The target was an ArsC family reductase from bacteria.

Target sequence: MAITLYGIKNCDTIKKARKWLDEAGIDYRFHDHRADGLNPDDLDSWLAKLGWEALLNSRGTTFRALPDEAKQGLDTAKARALLLENPAMIKRPLLDRDGELTLGFKADHYQSLFSR

Starting antibody Fv, numbered sequentially along each chain: VH: QVQLVQSGAEVKKPGASVKVSCKASGYTFIENATNWVRQAPGQGLEWMGWILPFLDKTDYAQKVQGRVTMTADTSTSTAYMDLRSLRSDDTAVYYCARMGVVDFSSVTDVWGQGTTVTVSS VL: DIVMTQTPLSLSVTPGQPASISCKSSQSVQDSSGYTLLYWYLQKPGQPPQLLIYEVSNRFSGVPDRFSGSGSGTDFTLKISRVEAEDVGIYYCMQDLNLRATFGQGTKVEIK

Computed backbone of the complex, before any changes:
């Protein structure tokens, strides 16, 4: 089973998720969008599976700090462009378990995912 | 634990400047915006502006635009608010407050203890 | 700027009784993604403000169940089901649409 955790290394929720995975003995790869870049093919796959409304964090400061015109008329193409420009707007962590995607971190949810 | 610790009280004359510091601990400072909010004696809360160090971006309330500069030193996890050309109606308690993340939402959740700035002739 | 108007400005409550505070915004505080950016804060005597409710109705961590928020459009309400001595202070609603925050005038809650 290929397990990848995506996010931004210094983010508090990423640190919590990584600590949980490490303590649980889970073998995973961490992908830091800032250090490792954002692969457009990965992004397109996530957009197809989750939709842009699920993937884009419009409640975070990076998105909310954008000019009004950049935030209007959102669709998959416009969201894709925003996310390529600013990967910090991708909801994090994003957990990929052999193509099965999970957004966000809660310890009891991860416990459920890895117990079955 | 998340904590914001501000610099001590200041007494200033009209026309002077004041620089208030806000030292953050217990979280990743560069990833979180810091708001500045003031409260004049017996009055409500008034937002002054914010700084987001990751984007190197600021925004200021219209009332203080042109007189305020907000900066951050990410190596010391410290935000600064510099208010110039002080007037008596700038007398207030000045708070820094971080915008943390709850349920993917950025919310102003943790406040410093406040810094009293008194402007009098 | 979006004006936030609170009523009443002062409230004197018998311990154990409910309290209700109204907040009206001068315009919508809903962002382009459909989230309503309305918050409630409590400032206890001599303390900085503390977050109670975010996005209309979500209780912040550690906030007792007796606090609840509701509302839609431009009309919002904070309710305290049973006021306790530790609840005294000034309550503020706040909006931060476009990251430009404005606060209501405050509602002082006292025990009588």
């Amino acid at each position: 089973m290929a397990i990848t955790l995506y996010g931004i290394k210094n983010c508090d929720t990423i640190k919590k998720a990584r600590k949980w995975l490490d303590e649980a003995g889970i073998d995973y790869r961490f992908h830091d969008h800032r250090a490792d870049g954002l692969n457009p093919d990965d992004l397109d796959s996530w957009l197809a599976k989750l939709g842009w409304e699920a993937l884009l964090n419009s409640r975070g400061t990076t998105f909310r700090a954008l000019p009004d015109e950049a935030k209007q008329g959102l669709d998959t193409a416009k969201a894709r462009a925003l996310l390529l420009e600013n990967p910090a707007m991708i909801k994090r962590p994003l957990l990929d378990r052999d193509g099965e995607l999970t957004l966000g971190f809660k310890a009891d949810h991860y416990q459920s995912l890895f117990s079955r | 634990q998340v904590q914001l610790v501000q610099s001590g009280a200041e007494v200033k004359k009209p026309g002077a400047s004041v620089k208030v510091s806000c030292k953050a601990s217990g979280y990743t400072f560069i990833e979180n915006a810091t708001n500045w909010v003031r409260q004049a004696p017996g009055q409500g809360l008034e937002w002054m502006g914010w700084i987001l160090p990751f984007l190197d971006k600021t925004d200021y309330a219209q009332k203080v635009q042109g007189r305020v500069t907000m900066t951050a030193d990410t190596s010391t996890s410290t935000a600064y608010m510099d208010l110039r050309s002080l007037r008596s109606d700038d007398t207030a308690v000045y708070y820094c407050a971080r915008m943390g993340v709850v349920d993917f939402s950025s919310v102003t959740d943790v406040w410093g203890q406040g810094t009293t700035v008194t402007v009098s002739s | 700027d979006i004006v936030m108007t609170q009523t009443p400005l002062s409230l004197s409550v018998t311990p154990g009784q409910p309290a209700s505070i109204s907040c009206k915004s001068s315009q919508s505080v809903q962002d382009s993604s459909g989230y309503t950016l309305l918050y409630w804060y409590l400032q206890k005597p001599g303390q900085p403000p503390q977050l109670l409710i975010y996005e209309v109705s979500n209780r912040f961590s550690g906030v007792p169940d007796r606090f609840s928020g509701s509302g839609s459009g431009t009309d919002f309400t904070l309710k305290i089901s049973r006021v306790e001595a530790e609840d005294v202070g000034i309550y503020y609603c706040m909006q931060d649409l476009n990251l430009r925050a404005t606060f209501g005038q405050g509602t002082k809650v006292e025990i009588k």

Every structure and outcome described here was predicted, and none came from measurement.

## Variant 1: CDR-H3 and CDR-L2

Heavy-chain Phe104→His and light-chain Glu55→Phe together made predicted binding much weaker than in the starting design. Phe104 had rested against target Lys91 and Gly104, with a backbone hydrogen bond to target Asn57, while Glu55 had formed a salt bridge with target Arg59. The variant could not be placed reliably on the target, so its contacts were unknown. Losing either the hydrophobic ring or the charge pair could have been responsible.

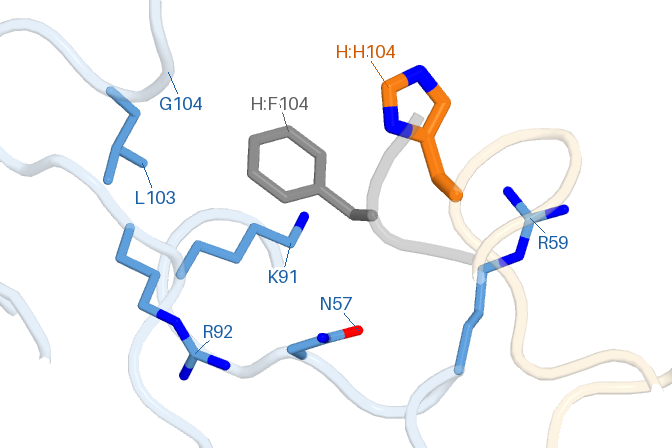
Heavy-chain Phe104→His, with the old side chain in gray, the new one in orange and target residues, including Asn57, Lys91 and Gly104, in blue. Each close-up shows one of several predicted models, with close polar atoms joined by dashes; a bond that most other predictions lack is treated as absent in the text.

## Variant 2: CDR-H3 and CDR-L3

With heavy-chain Ser105→Pro and light-chain Asn98→Asp, predicted binding was greatly reduced, so the starting design was retained. Proline lay against target Arg59 as serine had, while the aspartate lost asparagine's faint contact with target Asp68 and Lys71. The antibody also shifted on the target. Proline may have constrained the loop, or the new charge may have repelled Asp68, but neither mutation was tested alone.

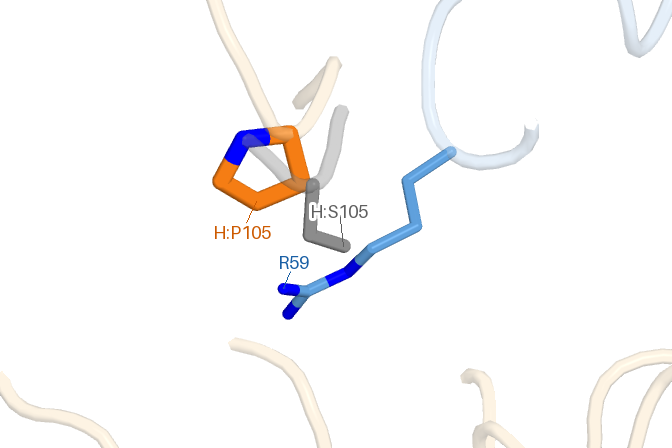
Heavy-chain Ser105→Pro beside target Arg59.

## Variant 3: CDR-L1

Light-chain Ser33→Phe improved predicted binding and was carried forward. Serine had hydrogen-bonded to target Ser58, whereas phenylalanine packed against both Ser58 and target Phe63. A nonpolar side chain may have suited this patch better. However, heavy-chain contacts also rearranged, including a new backbone hydrogen bond from Gly26 to target Lys15, so the ring's own packing was not necessarily the cause.

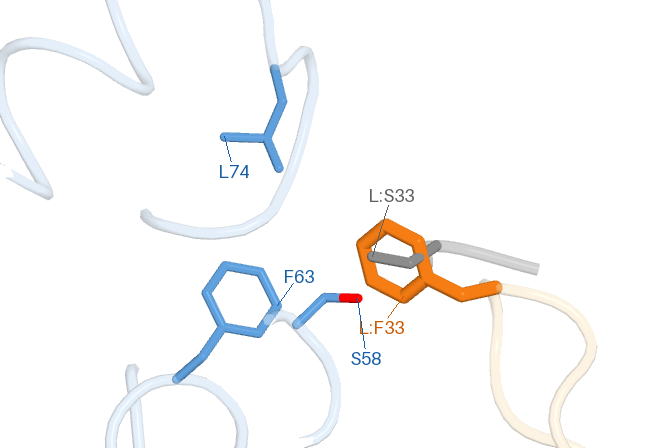
Light-chain Ser33→Phe with target Ser58, Phe63 and Leu74.

## Variant 4: CDR-H1 and CDR-H3

Combining heavy-chain Thr28→Asp and Phe104→Gly left predicted binding far weaker than in the best design so far. Asp28 turned a marginal contact with target Arg34 into a salt bridge. Glycine, however, lost the packing against target Lys91 and Gly104 and the backbone hydrogen bond to target Asn57. Removing a large ring leaves empty space and loosens a loop, which probably outweighed the new charge pair.

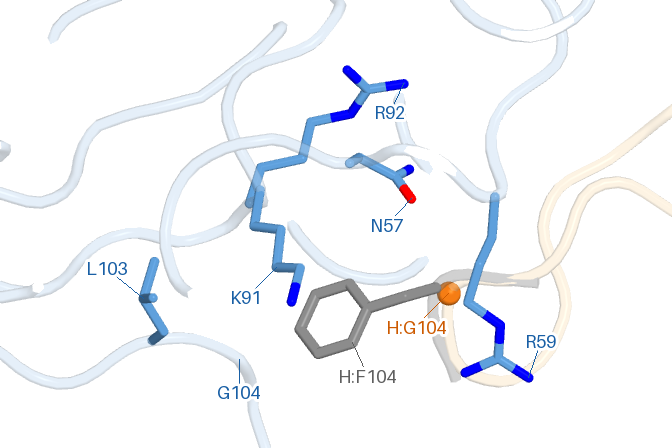
Heavy-chain Phe104→Gly among target residues including Asn57, Lys91 and Gly104.

## Variant 5: CDR-L3

After light-chain Leu97→Val, predicted binding was essentially unchanged, and the mutation was not kept. Both residues only grazed target Arg64, so shortening the side chain apparently removed little of value.

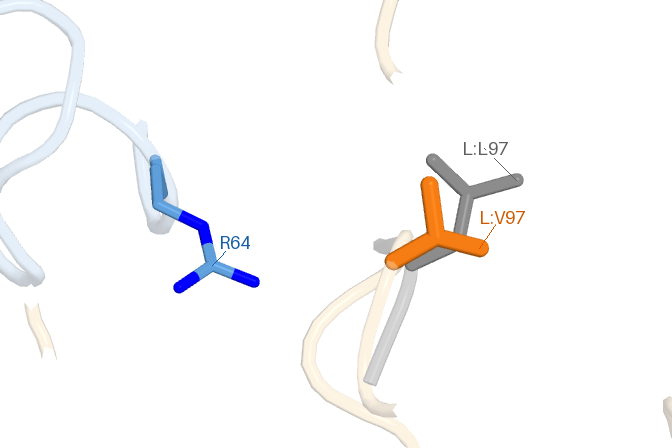
Light-chain Leu97→Val near target Arg64.

## Variant 6: CDR-H3

Heavy-chain Arg98→Leu sharply reduced predicted binding. Arginine had formed a salt bridge with target Asp12, while leucine found no lasting contact. Hydrogen bonds from heavy-chain Gly26, Phe104 and Ser105 disappeared too. Because heavy-chain Asp109 also lay near target Asp12, the arginine may have been needed to offset two neighbouring negative charges.

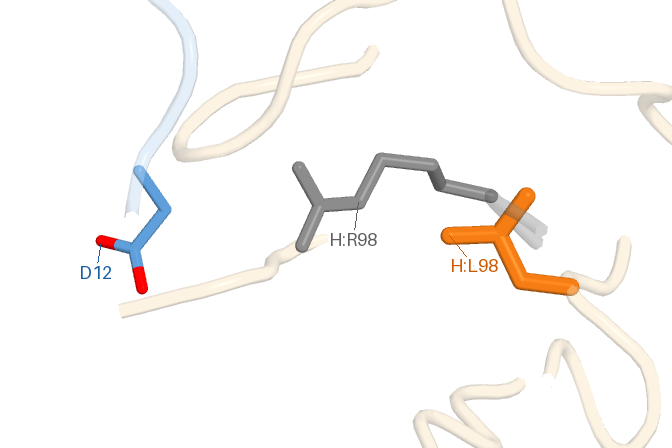
Heavy-chain Arg98→Leu with target Asp12.

## Variant 7: CDR-H1

Heavy-chain Ile30→Ala made no appreciable difference to predicted binding and was set aside. Isoleucine had only brushed target Arg34, and alanine made no persistent contact, suggesting that this position contributed little.

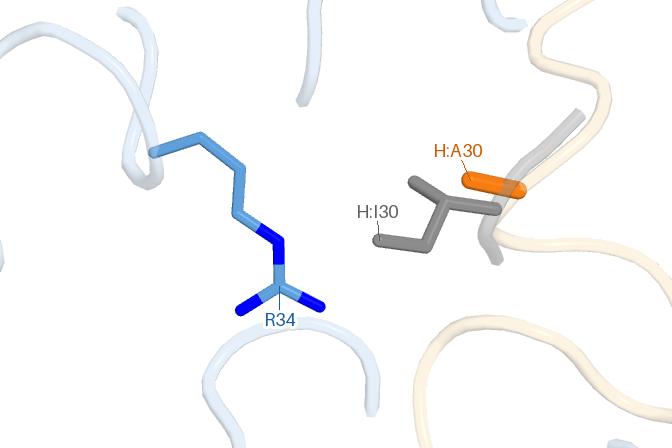
Heavy-chain Ile30→Ala near target Arg34.

## Variant 8: CDR-H1

On its own, heavy-chain Thr28→Asp gave stronger predicted binding, and this variant became the best design so far. Where threonine had made only glancing contacts, aspartate packed against target Ile8 and Asn10, shared a backbone hydrogen bond with Asn10 and formed a salt bridge with target Arg34. Pairing opposite charges probably helped seat the loop. This result also pointed to heavy-chain Phe104→Gly as the damaging mutation in variant 4.

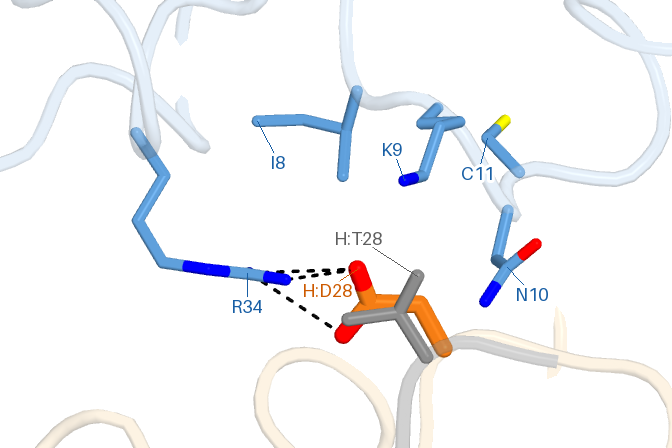
Heavy-chain Thr28→Asp with target Ile8, Lys9, Asn10, Cys11 and Arg34.

## Variant 9: CDR-H2 and CDR-L1

Heavy-chain Phe54→Leu was paired with light-chain Leu37→Trp. Predicted binding improved, and both were carried forward. The smaller heavy-chain residue kept its contact with target Thr62 but gave up Asn86 and Ala88. Light-chain Leu37 had scarcely reached target Arg64, whereas tryptophan packed against both Arg59 and Arg64. Light-chain Tyr35 and Leu97 also gained hydrogen bonds. A broad aromatic ring suits arginine's flat, charged group, which offered a plausible explanation, although the two mutations' contributions could not be separated.

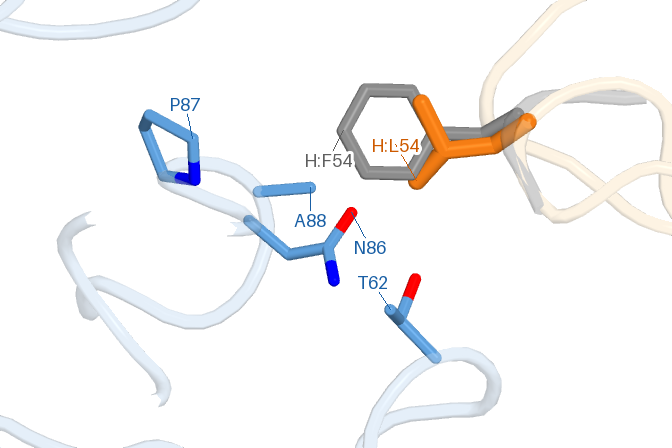
Heavy-chain Phe54→Leu with target Thr62, Asn86, Pro87 and Ala88.

## Variant 10: CDR-L3

Light-chain Asp96→Pro weakened predicted binding. Aspartate had held target Arg64 through both a backbone hydrogen bond and a salt bridge, and proline kept only the former. The missing charge was the likely cause. The effects also reached the heavy chain, where Asp103 and Phe104 lost backbone hydrogen bonds and Arg98 lost its salt bridge.

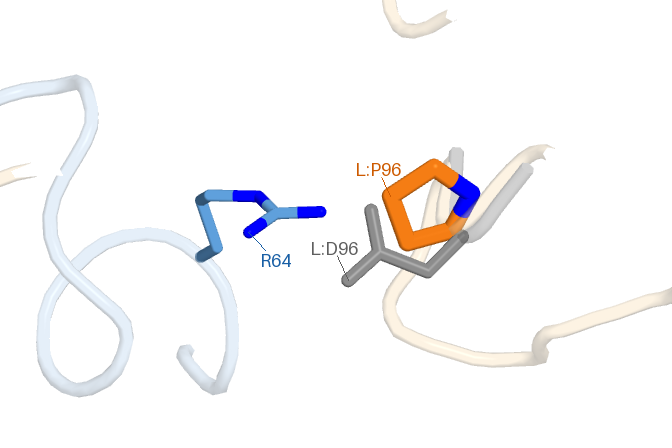
Light-chain Asp96→Pro beside target Arg64.

## Variant 11: CDR-H3

With heavy-chain Ser106→Met, predicted binding stayed about level, and serine was retained. Methionine preserved the backbone-to-backbone hydrogen bond with target Arg59 and packed against target Thr61 and Arg64, but lacked serine's side-chain hydrogen bonds to the two arginines. The new packing may have compensated for them.

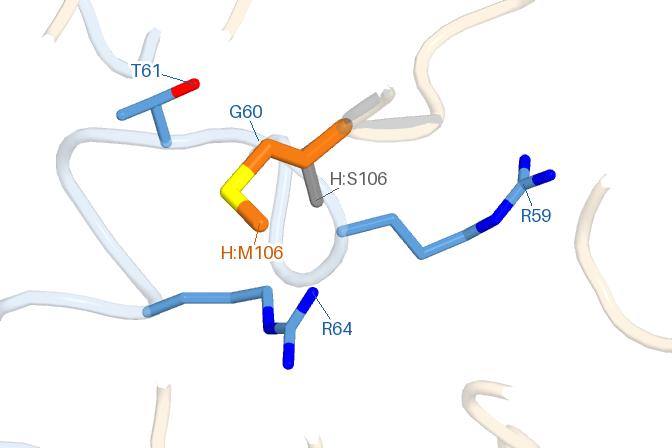
Heavy-chain Ser106→Met with target Arg59, Gly60, Thr61 and Arg64.

## Variant 12: Two positions in CDR-L3

Light-chain Asp96→Ser and Ala101→Val together reduced predicted binding. Serine kept the backbone hydrogen bond to target Arg64 but replaced the salt bridge with an ordinary hydrogen bond, and CDR-H3 lost backbone bonds to target Asn57 and Arg59. Neither residue at position 101 engaged the target consistently. The lost charge was again the likelier explanation, though an indirect effect of valine remained possible.

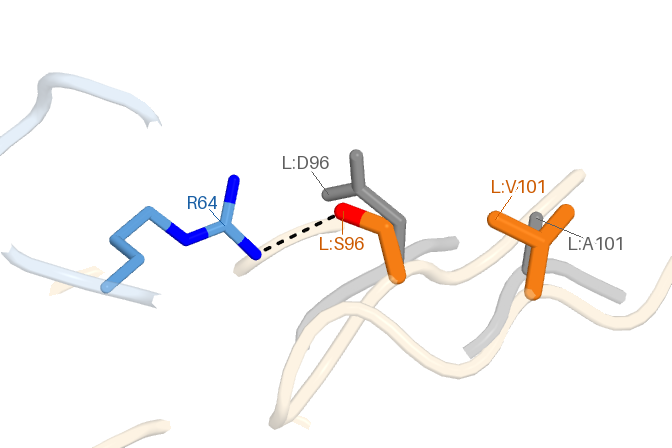
Light-chain Asp96→Ser and Ala101→Val with target Arg64.

## Variant 13: CDR-H2 and CDR-L1

Heavy-chain Leu55→Ile with light-chain Tyr35→Met left predicted binding much the same, and neither was adopted. Isoleucine touched target Thr62 more lightly than leucine had. Methionine kept tyrosine's packing against target Arg59 but lost its hydrogen bond to target Ser58, suggesting that this bond was dispensable.

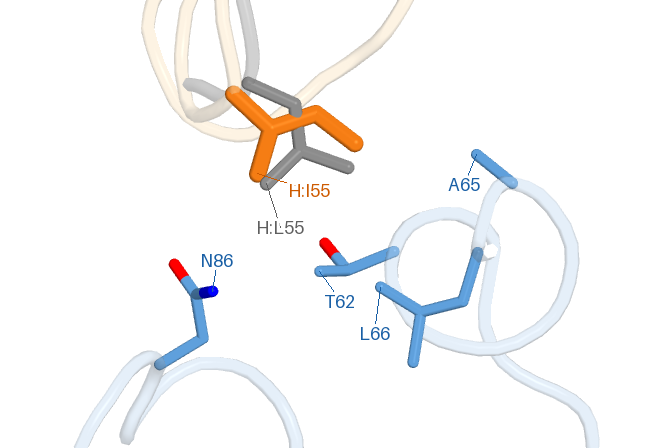
Heavy-chain Leu55→Ile with target Thr62, Ala65, Leu66 and Asn86.

## Variant 14: CDR-L3

Light-chain Asp96→Leu gave weaker predicted binding than the best design so far. The backbone hydrogen bond to target Arg64 survived, but the salt bridge did not, and heavy-chain Asp103 and Phe104 again lost backbone bonds. A new salt bridge between heavy-chain Asp103 and target Arg92 did not make up the difference. Rigid, polar and hydrophobic replacements had now all fallen short, implying that the negative charge mattered.

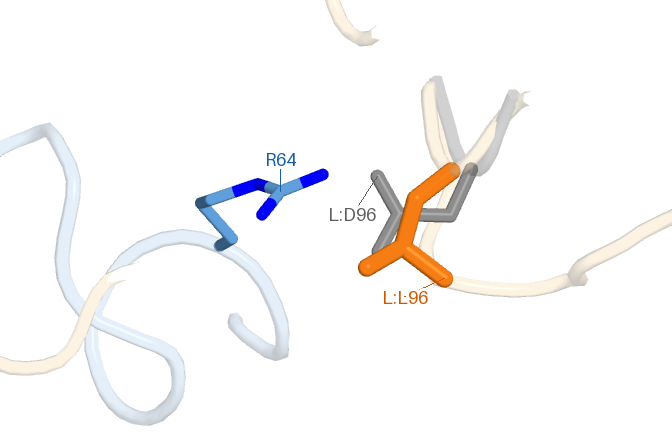
Light-chain Asp96→Leu beside target Arg64.

## Variant 15: CDR-H2

Following heavy-chain Lys57→Met, predicted binding was effectively unchanged, so lysine stayed. Its hydrogen bond to the backbone of target Ala65 gave way to methionine packing against the same residue, apparently an even exchange.

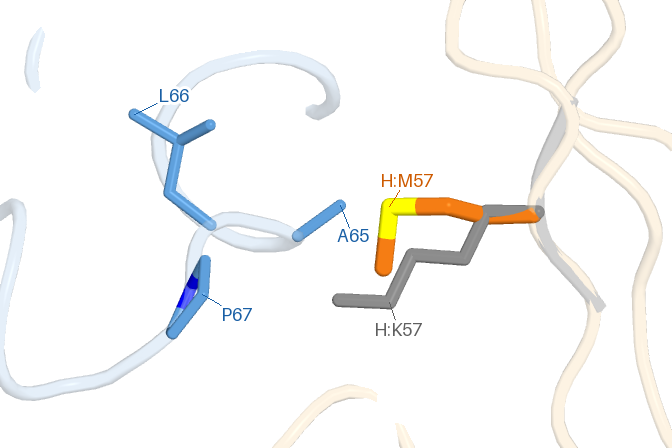
Heavy-chain Lys57→Met with target Ala65, Leu66 and Pro67.

## Variant 16: CDR-L1

Light-chain Phe33→Val had little effect on predicted binding and was not kept. Phenylalanine had by now settled against target Phe63, Lys71 and Leu74, whereas valine made no stable contact. The contacts did not explain this tolerance, which cautioned against treating the ring as essential.

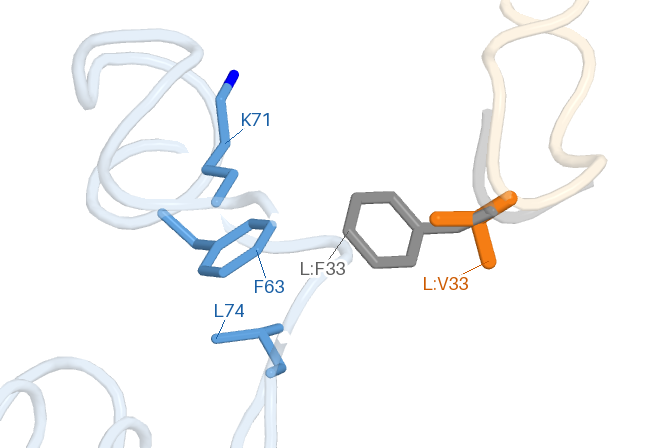
Light-chain Phe33→Val with target Phe63, Lys71 and Leu74.

## Variant 17: CDR-H1 and CDR-H3

Heavy-chain Asn32→Gln and Thr108→Ile left predicted binding about where it was, and both were dropped. Neither position had a regular target partner before or after mutation, which probably accounted for the result.

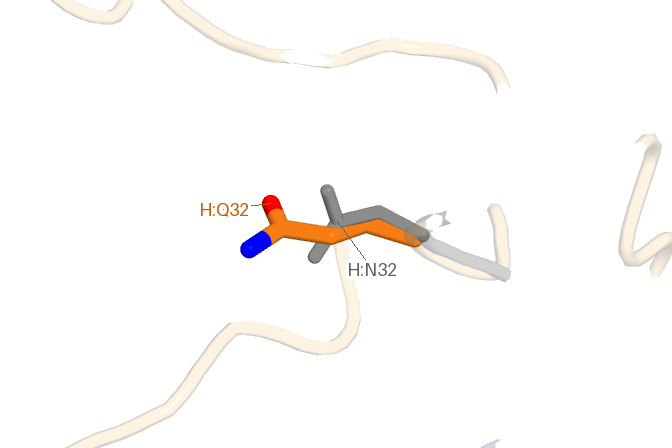
Heavy-chain Asn32→Gln, with no target residue near enough to be drawn.

## What the predictions favored

The best design overall was variant 9, carrying heavy-chain Thr28→Asp and Phe54→Leu with light-chain Ser33→Phe and Leu37→Trp. Its predicted binding was much stronger than that of the starting design, and its interface was modelled with confidence.

Final sequence: VH: QVQLVQSGAEVKKPGASVKVSCKASGYDFIENATNWVRQAPGQGLEWMGWILPLLDKTDYAQKVQGRVTMTADTSTSTAYMDLRSLRSDDTAVYYCARMGVVDFSSVTDVWGQGTTVTVSS VL: DIVMTQTPLSLSVTPGQPASISCKSSQSVQDSFGYTWLYWYLQKPGQPPQLLIYEVSNRFSGVPDRFSGSGSGTDFTLKISRVEAEDVGIYYCMQDLNLRATFGQGTKVEIK

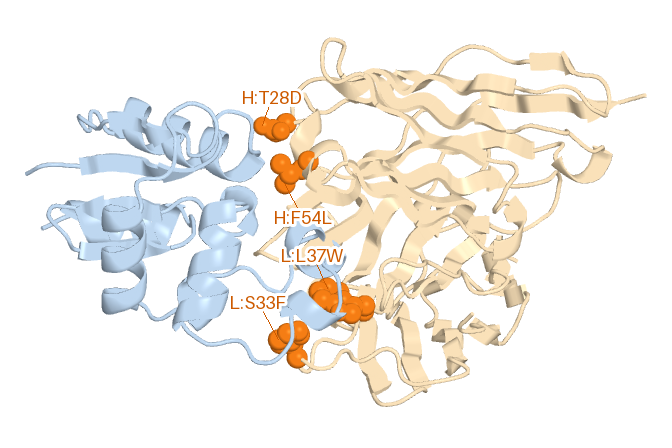
The whole final complex, with the target in pale blue, the antibody in pale orange and side chains that differ from the start as orange spheres.

The predictions favored matching the target's charges: heavy-chain Asp28 opposite target Arg34, light-chain Asp96 opposite target Arg64, and heavy-chain Arg98 opposite target Asp12. Light-chain Glu55 paired similarly with target Arg59, although it was never mutated alone.

They also favored a large hydrophobic ring at heavy-chain position 104, against target Lys91 and Gly104, with the CDR-H3 backbone hydrogen-bonded to target Asn57 and Arg59. Light-chain Trp37, against target Arg59 and Arg64, was favored in combination with heavy-chain Leu54. At light-chain position 33, phenylalanine was preferred to serine, although valine later served about as well.

Heavy-chain positions 30, 32, 55, 57, 106 and 108 and light-chain positions 35 and 97 tolerated the replacements tried, without predicted gain. The changes to avoid, by these predictions, were neutralizing heavy-chain Arg98 or light-chain Asp96, removing the ring of heavy-chain Phe104, and pairing either heavy-chain His104 with light-chain Phe55 or heavy-chain Pro105 with light-chain Asp98.